Scientist: What is the target, and where does the binder sit?

Colleague: It is the protein component of ribonuclease P from Gammaproteobacteria. A nanobody binds across a helical stretch and the neighboring strands and loops. Structures and binding changes alike are computed, not measured.

Scientist: Here are the sequences, each numbered sequentially, without an antibody scheme.

Target: MCQGFSRDKRLLDAEQFKAVFDAPDSRANGRDVLLLARKNGLQAPRLGLVIGKKSVKLAVQRNRLKRLIRTAFRLNQSALAGLDIVVLARKGLAEQGNDEFTRQLESLWQRLLRKFK

Starting nanobody: QVQLQESGGGLVQPGGSLRLSCAASGFTSDDSSMRWYRQAPGEEREFVAFIIWIIGITNYADSVKGRFTISRDNGKNTLYLQMNSLKPEDTAVYFCVAQDFDARRSWGQGTQVTVSS

Computed backbone of the complex, before any changes:
């Protein structure tokens, strides 16, 4: 596996997940979703997803939510630069449609960022 | 209010194994994180192991990597620490720790592990 795992530096590893959970610098609570953020000292943002079977039962729904979050993250990465961000799904999140969830994410990004102005 | 009770400690010879258990009551969310810490006499509490319930991400102190395994039983709200290849320096009181989304920690009473020839 020559260029594999290290190419995608926008994903959190286990130690980075722990750091965000231990001491988040910012939180944004949405409907059935929570965002945590911590400064990372880099020029780029990184993303971690906590979307489990207990919160979102159907695999197709977990994959849909992951795709929507990754797309929103990519589109906002300049604004999110310097942050390690965890997006955590709670029960009920899969009931939101794509447009509704995307609008919620946009609001949540802005709320998360207010702490770092 | 979360209450945590550790068990499974005891006296063991070097190279031996123990399995610690932590029963959690009053725990209201599967999406929090859990930890094991330990404290030797005259020392500060030291991180041992971390787990995010939902996605199974774990992290360990370097001194225990490859020897200790953190896990949980979702059906019983029980956290485990499997400790293999025990060494005298593993002698300590072991605590389980629950952390909520406000970074508030609840600590158990501790269970003594003694590794001695």
């Amino acid at each position: 596996m020559c260029q594999g795992f290290s190419r995608d530096k926008r994903l959190l590893d286990a130690e980075q997940f722990k750091a965000v959970f231990d001491a988040p610098d910012s939180r944004a609570n949405g409907r059935d979703v929570l965002l945590l953020a911590r400064k990372n000292g880099l020029q780029a943002p990184r993303l971690g997803l906590v979307i489990g079977k207990k919160s979102v039962k159907l695999a197709v729904q977990r994959n849909r939510l992951k795709r929507l979050i990754r797309t929103a993250f990519r589109l906002n990465q300049s604004a999110l630069a310097g942050l390690d961000i965890v997006v955590l799904a709670r029960k009920g999140l899969a009931e939101q449609g794509n447009d509704e969830f995307t609008r919620q994410l946009e609001s949540l990004w802005q709320r998360l960022l207010r702490k770092f102005k | 209010q979360v209450q945590l009770q550790e068990s499974g400690g005891g006296l063991v010879q070097p190279g031996g194994s123990l399995r610690l258990s932590c029963a959690a009551s009053g725990f209201t969310s599967d999406d929090s994180s859990m930890r094991w810490y330990r404290q030797a006499p005259g020392e500060e509490r030291e991180f041992v192991a971390f787990i995010i319930w939902i996605i199974g991400i774990t992290n360990y102190a370097d001194s225990v990597k490859g020897r200790f395994t953190i896990s949980r039983d979702n059906g019983k709200n029980t956290l485990y620490l499997q400790m293999n290849s025990l060494k005298p320096e593993d002698t300590a009181v072991y605590f389980c720790v629950a952390q909520d989304f406000d970074a508030r920690r609840s600590w158990g009473q501790g269970t003594q592990v003694t590794v001695s020839s």

If S32I in CDR1 and I54A in CDR2 go into the binder, is the complex more or less stable?

Colleague: More stable, by prediction, so this mutant becomes the running best. Binder residue 32 makes no lasting contact either way, and Ala54 only grazes the target's Val50 and Gly52, where Ile54 packs. The contacts don't explain the gain, and neither substitution can be credited alone.

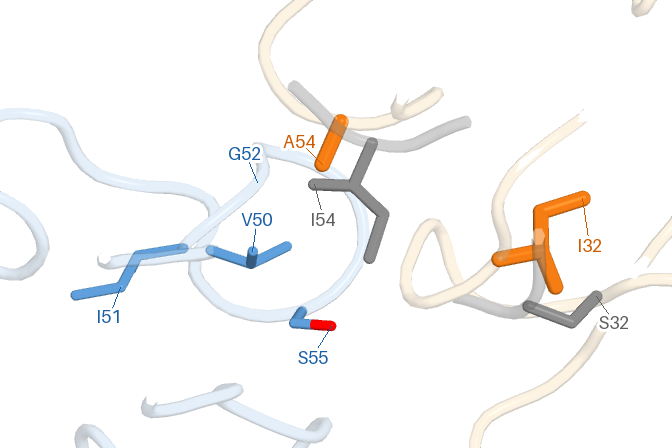
I54A and S32I near the target's Val50 and Gly52, with old side chains gray, new ones orange and target residues blue. Dashes in these pictures mark polar contacts in a single prediction; a bond that most other predictions lack is treated as absent in the text.

Scientist: After I52W and I55M, both in CDR2, does binding go down?

Colleague: Yes, predicted binding falls sharply. In the running best, Ile52 rests against the target's Phe17, Phe21 and Val50, and Ile55 against that same valine. The mutant has no reliable pose. Tryptophan may be too bulky here, but methionine could share the blame.

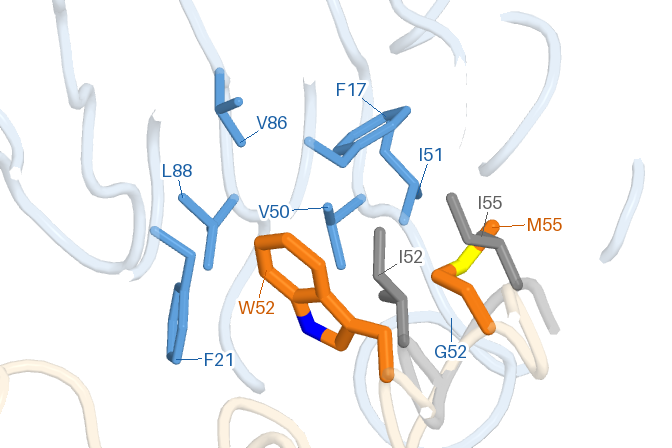
I52W and I55M beside the target's Phe17, Phe21 and Val50.

Scientist: Do I52L and I57R, also in CDR2, make it bind better?

Colleague: No, it is predicted to bind far worse. Leu52 keeps the target's Phe17 and Phe21 but loses Val50. Ile57 covers the target's Ala14 and Phe17, whereas Arg57 meets only Phe17. Altered branching or a charge on this nonpolar patch could be responsible.

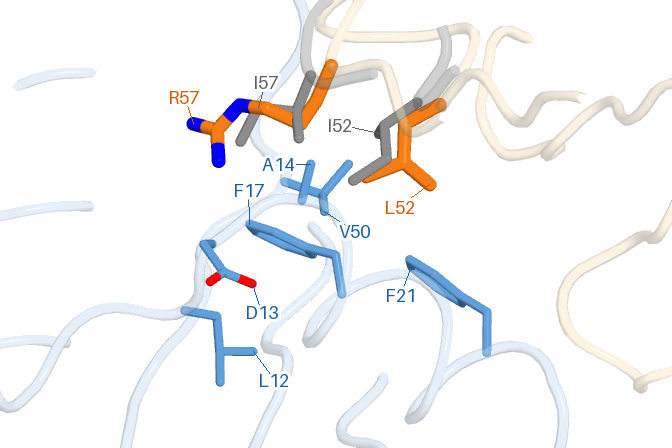
I52L and I57R with the target's Ala14, Phe17, Phe21 and Val50.

Scientist: How would you classify D102E in CDR3: enhancing, neutral or detrimental?

Colleague: Neutral, as modelled. Asp102 forms a salt bridge with the target's Arg27, which the longer glutamate hardly reaches. The binder's Asp30 meanwhile gains a hydrogen bond to the backbone of the target's Ser55. Either that compensates or the bridge matters little.

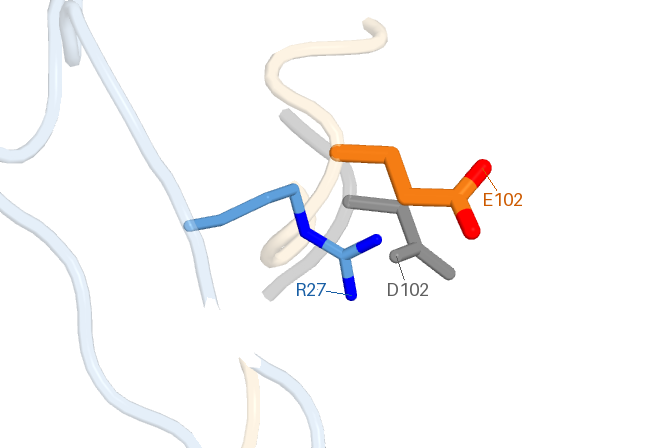
D102E beside the target's Arg27.

Scientist: Would I52T be preferred over the running best?

Colleague: No, the running best is predicted to bind better. Of isoleucine's three target partners, Thr52 keeps only Phe21, and the binder's Phe101 also loses the target's Leu88. Threonine is similarly branched but smaller and polar, so it probably fills this hydrophobic spot poorly.

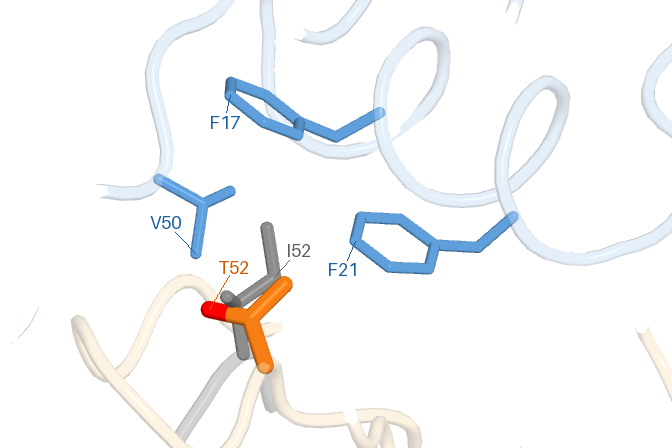
I52T with the target's Phe17, Phe21 and Val50.

Scientist: Does F101R in CDR3 improve complementarity?

Colleague: No, computed binding is about unchanged. Phe101 lies on the target's Leu34 and Leu88, with a backbone hydrogen bond to Arg27. Arginine trades these for packing against the target's Arg90, despite their like charges. The contacts don't explain why that costs so little.

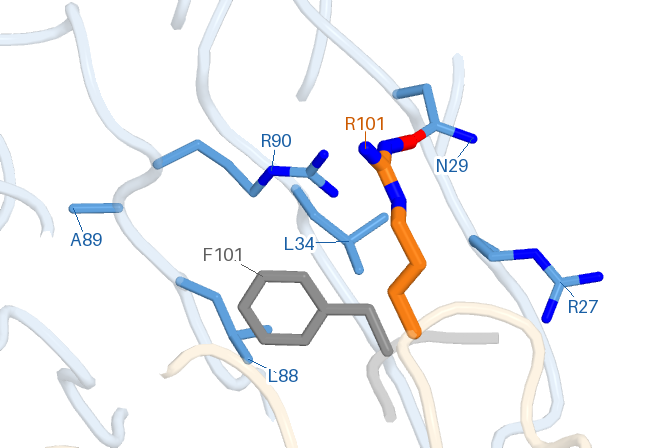
F101R near the target's Arg27, Leu34, Leu88 and Arg90.

Scientist: With F101W, is the complex more or less stable?

Colleague: The prediction is more stable, and the substitution is carried forward. Trp101 keeps phenylalanine's contacts and adds the target's Val33, Ala89 and Arg90, so the larger ring seems to cover this surface better. The binder's Ile32 now touches the target's Phe21 and Leu88. Its Asp30 leaves the target's Lys54 and takes over the Arg90 salt bridge from the binder's Asp31.

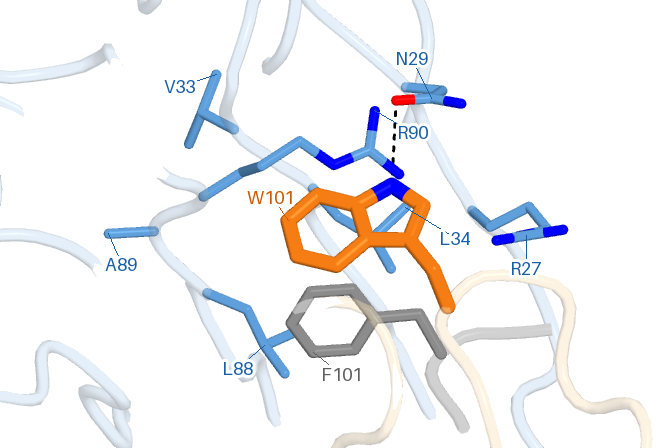
F101W against the target's Val33, Leu34, Leu88, Ala89 and Arg90.

Scientist: Does binding drop after D102G?

Colleague: Yes, steeply in the prediction. The salt bridge to the target's Arg27 goes, and Gly102 merely brushes Phe21, Pro24 and Arg27. The binder's Ile32 loses its packing, and its Asp30 returns from the target's Arg90 to Lys54. Since glutamate loses the bridge harmlessly, glycine's flexibility may be unsettling this version of the loop.

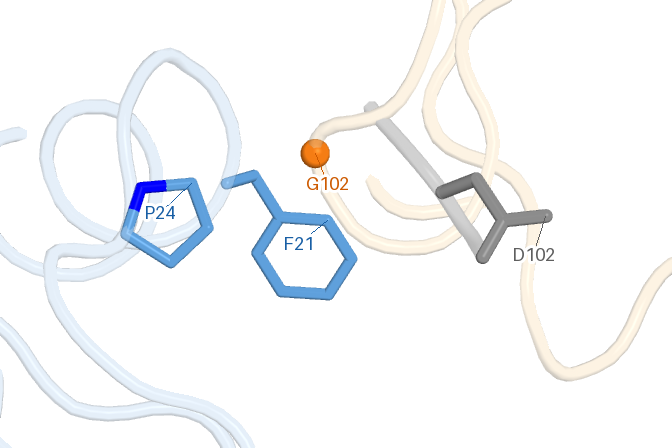
D102G near the target's Phe21 and Pro24, with the old binder laid onto the new pose.

Scientist: Does W101L make it bind better?

Colleague: No, binding is expected to be worse. Leu101 retains only the target's Leu34, and the binder's Ile32 and Asp30 lose the contacts they gained with tryptophan. Hydrophobicity alone seems insufficient without the broad ring.

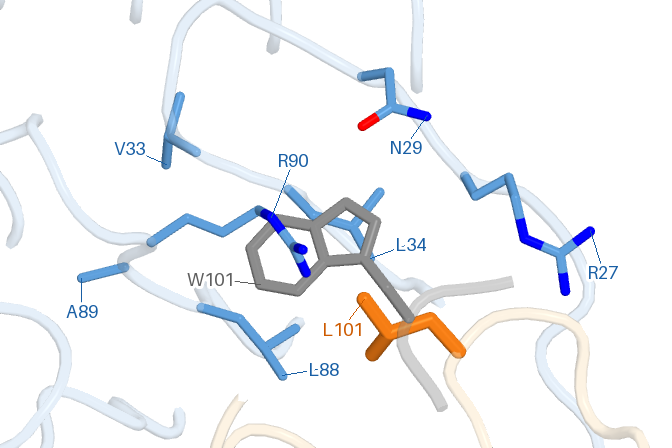
W101L with the target's Val33, Leu34, Leu88, Ala89 and Arg90.

Scientist: Are I32W and I57Y together enhancing, neutral or detrimental?

Colleague: Strongly detrimental to predicted affinity. Trp32 loses isoleucine's hold on the target's Phe21 and Leu88, while Tyr57 keeps Ala14 and Phe17. The binder's Trp101 slips off the target's Val33 and Ala89, and its Asp30 loses the Arg90 bridge. Extra bulk may shift the binder, but either substitution could be the cause.

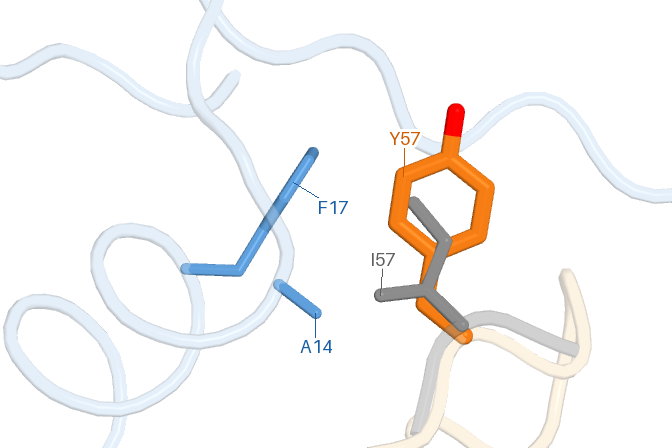
I57Y beside the target's Ala14 and Phe17.

Scientist: Would A103L in CDR3 be preferred over the running best?

Colleague: Yes, it is predicted to bind better and becomes the running best. Ala103 has no stable contact, whereas Leu103 reaches the target's Arg27 and Leu36. The longer side chain likely buries additional nonpolar surface, which arginine's carbon stem can also supply.

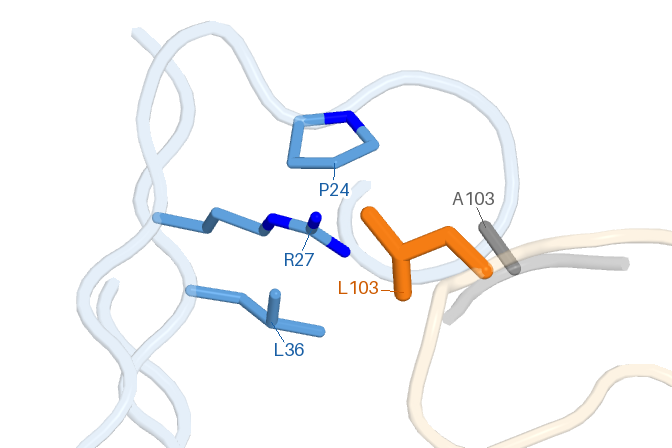
A103L with the target's Pro24, Arg27 and Leu36.

Scientist: On this background, does D102G improve complementarity?

Colleague: No, modelled binding stays about level. With Leu103 present, the binder's Asp102 holds the target's Arg27 through a backbone hydrogen bond, which glycine also makes. Leucine may now steady the loop, which would explain why the same substitution costs so much without it.

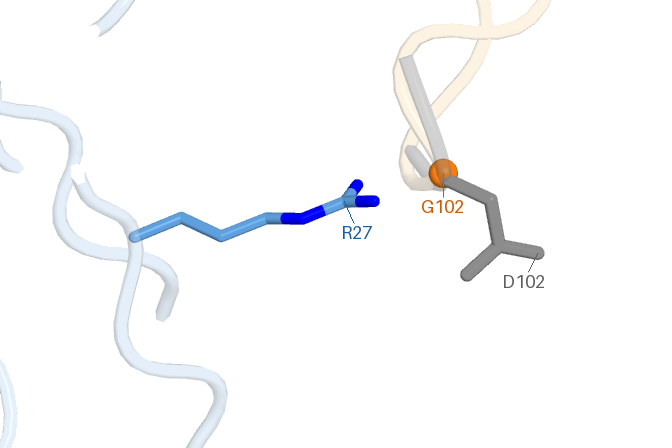
D102G next to the target's Arg27.

Scientist: If S33A in CDR1 and W101R go in, is the complex more or less stable?

Colleague: Less stable, as computed. Ala33 touches the target's Phe21 just as serine does. Arg101 gives up tryptophan's hydrogen bond to the target's Asn29 and all its packing except on the like-charged Arg90, and the binder's Asp30 loses its salt bridge. That suggests W101R is responsible, though the pair cannot establish it.

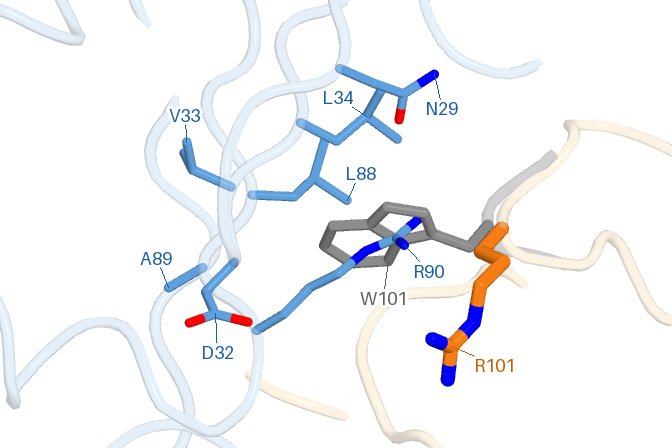
W101R near the target's Asn29, Val33, Leu34, Leu88 and Arg90.

Scientist: Does binding go down after R105Y in CDR3?

Colleague: No, it is predicted to hold about steady. Arg105 pairs with the target's Asp22, while tyrosine only skims Asp22 and Phe21. The bridge appears dispensable, perhaps because the binder's Arg35 also pairs with that aspartate.

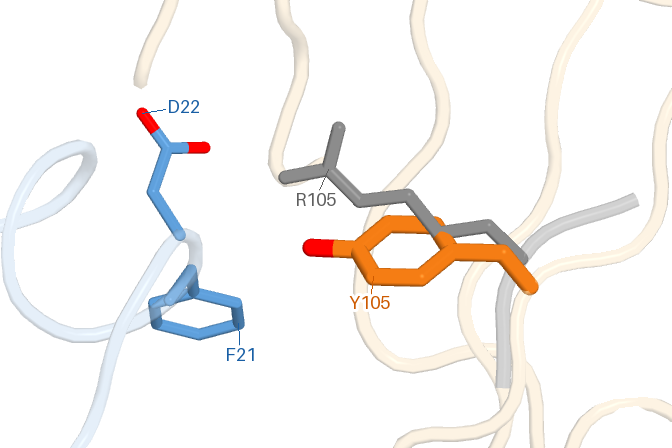
R105Y beside the target's Phe21 and Asp22.

Scientist: Do S29D in CDR1 and R104E in CDR3 make it bind better?

Colleague: No, expected binding is much the same. Neither original residue has a steady contact. Asp29 just grazes the target's Lys54 and Glu104 stays clear, so the added negative charge has little to engage.

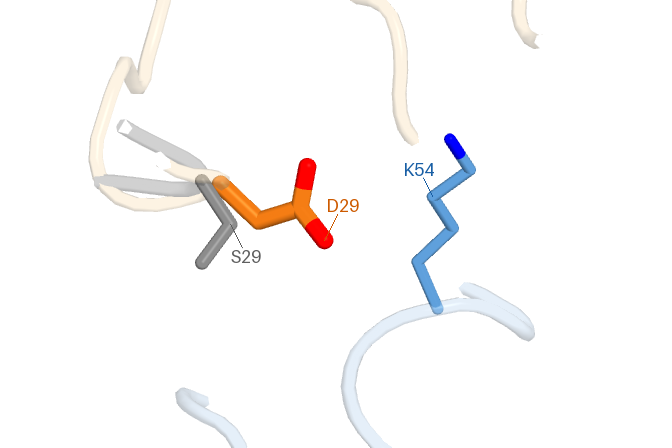
S29D near the target's Lys54.

Scientist: Is S29D alone enhancing, neutral or detrimental?

Colleague: Neutral in the prediction. Unlike serine, Asp29 forms a salt bridge with the target's Lys54, but the binder's Trp101 loses its hydrogen bond to the target's Asn29. These may cancel, or the bridge may be too exposed to water to add much.

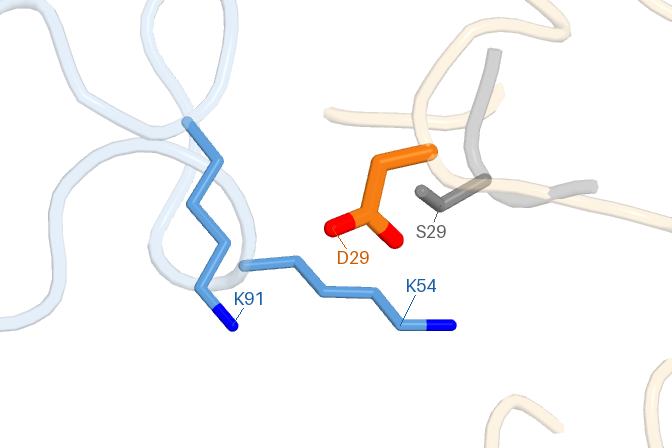
S29D with the target's Lys54 and Lys91.

Scientist: Would S33A alone be preferred over the running best?

Colleague: No, neither is predicted to bind better. Both side chains sit against the target's Phe21, so the hydroxyl seems unnecessary. This also points to W101R as the cause of the loss when the two are combined.

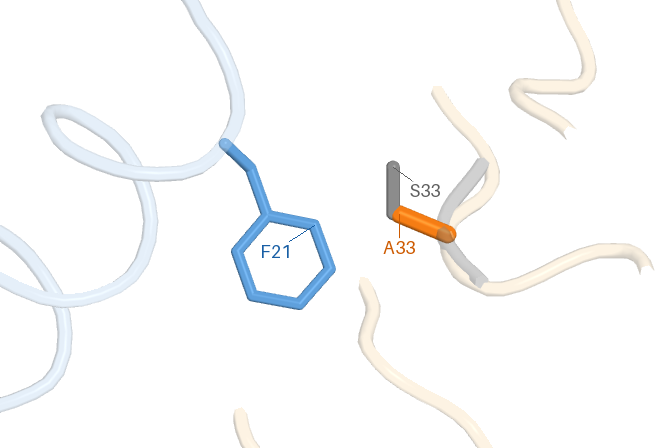
S33A against the target's Phe21.

Scientist: Which design is best overall?

Colleague: The one carrying S32I, I54A, F101W and A103L. It is predicted to bind far better than the start, with a confidently modelled interface.

Final nanobody: QVQLQESGGGLVQPGGSLRLSCAASGFTSDDISMRWYRQAPGEEREFVAFIIWAIGITNYADSVKGRFTISRDNGKNTLYLQMNSLKPEDTAVYFCVAQDWDLRRSWGQGTQVTVSS

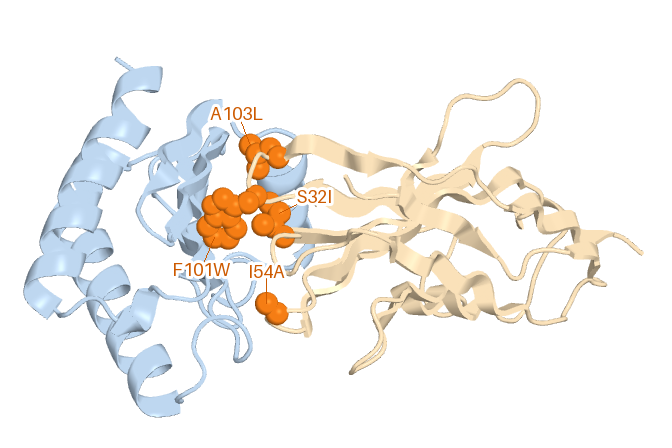
The final complex, with the target pale blue, the binder pale orange and side chains that differ from the start as orange spheres.

Scientist: What does this target want from a binder?

Colleague: The predictions favor well-fitted hydrophobic coverage. On the target's Phe17, Phe21 and Val50, they favor isoleucine at binder position 52, flanked by Ile55 and Ile57, although those two change only in paired substitutions. The binder's Phe47, Phe50 and Ile32 extend the packing over the target's Lys18, Phe21 and Leu88. In CDR3, they favor tryptophan at 101, spanning the target's Val33, Leu34 and Leu88 through Arg90, and leucine at 103 against Arg27 and Leu36.

The charge changes at binder positions 29, 104 and 105 make little predicted difference. The things to avoid are threonine at 52, the paired replacements of the packing isoleucines, leucine or arginine in place of Trp101, and glycine at 102 without Leu103 beside it.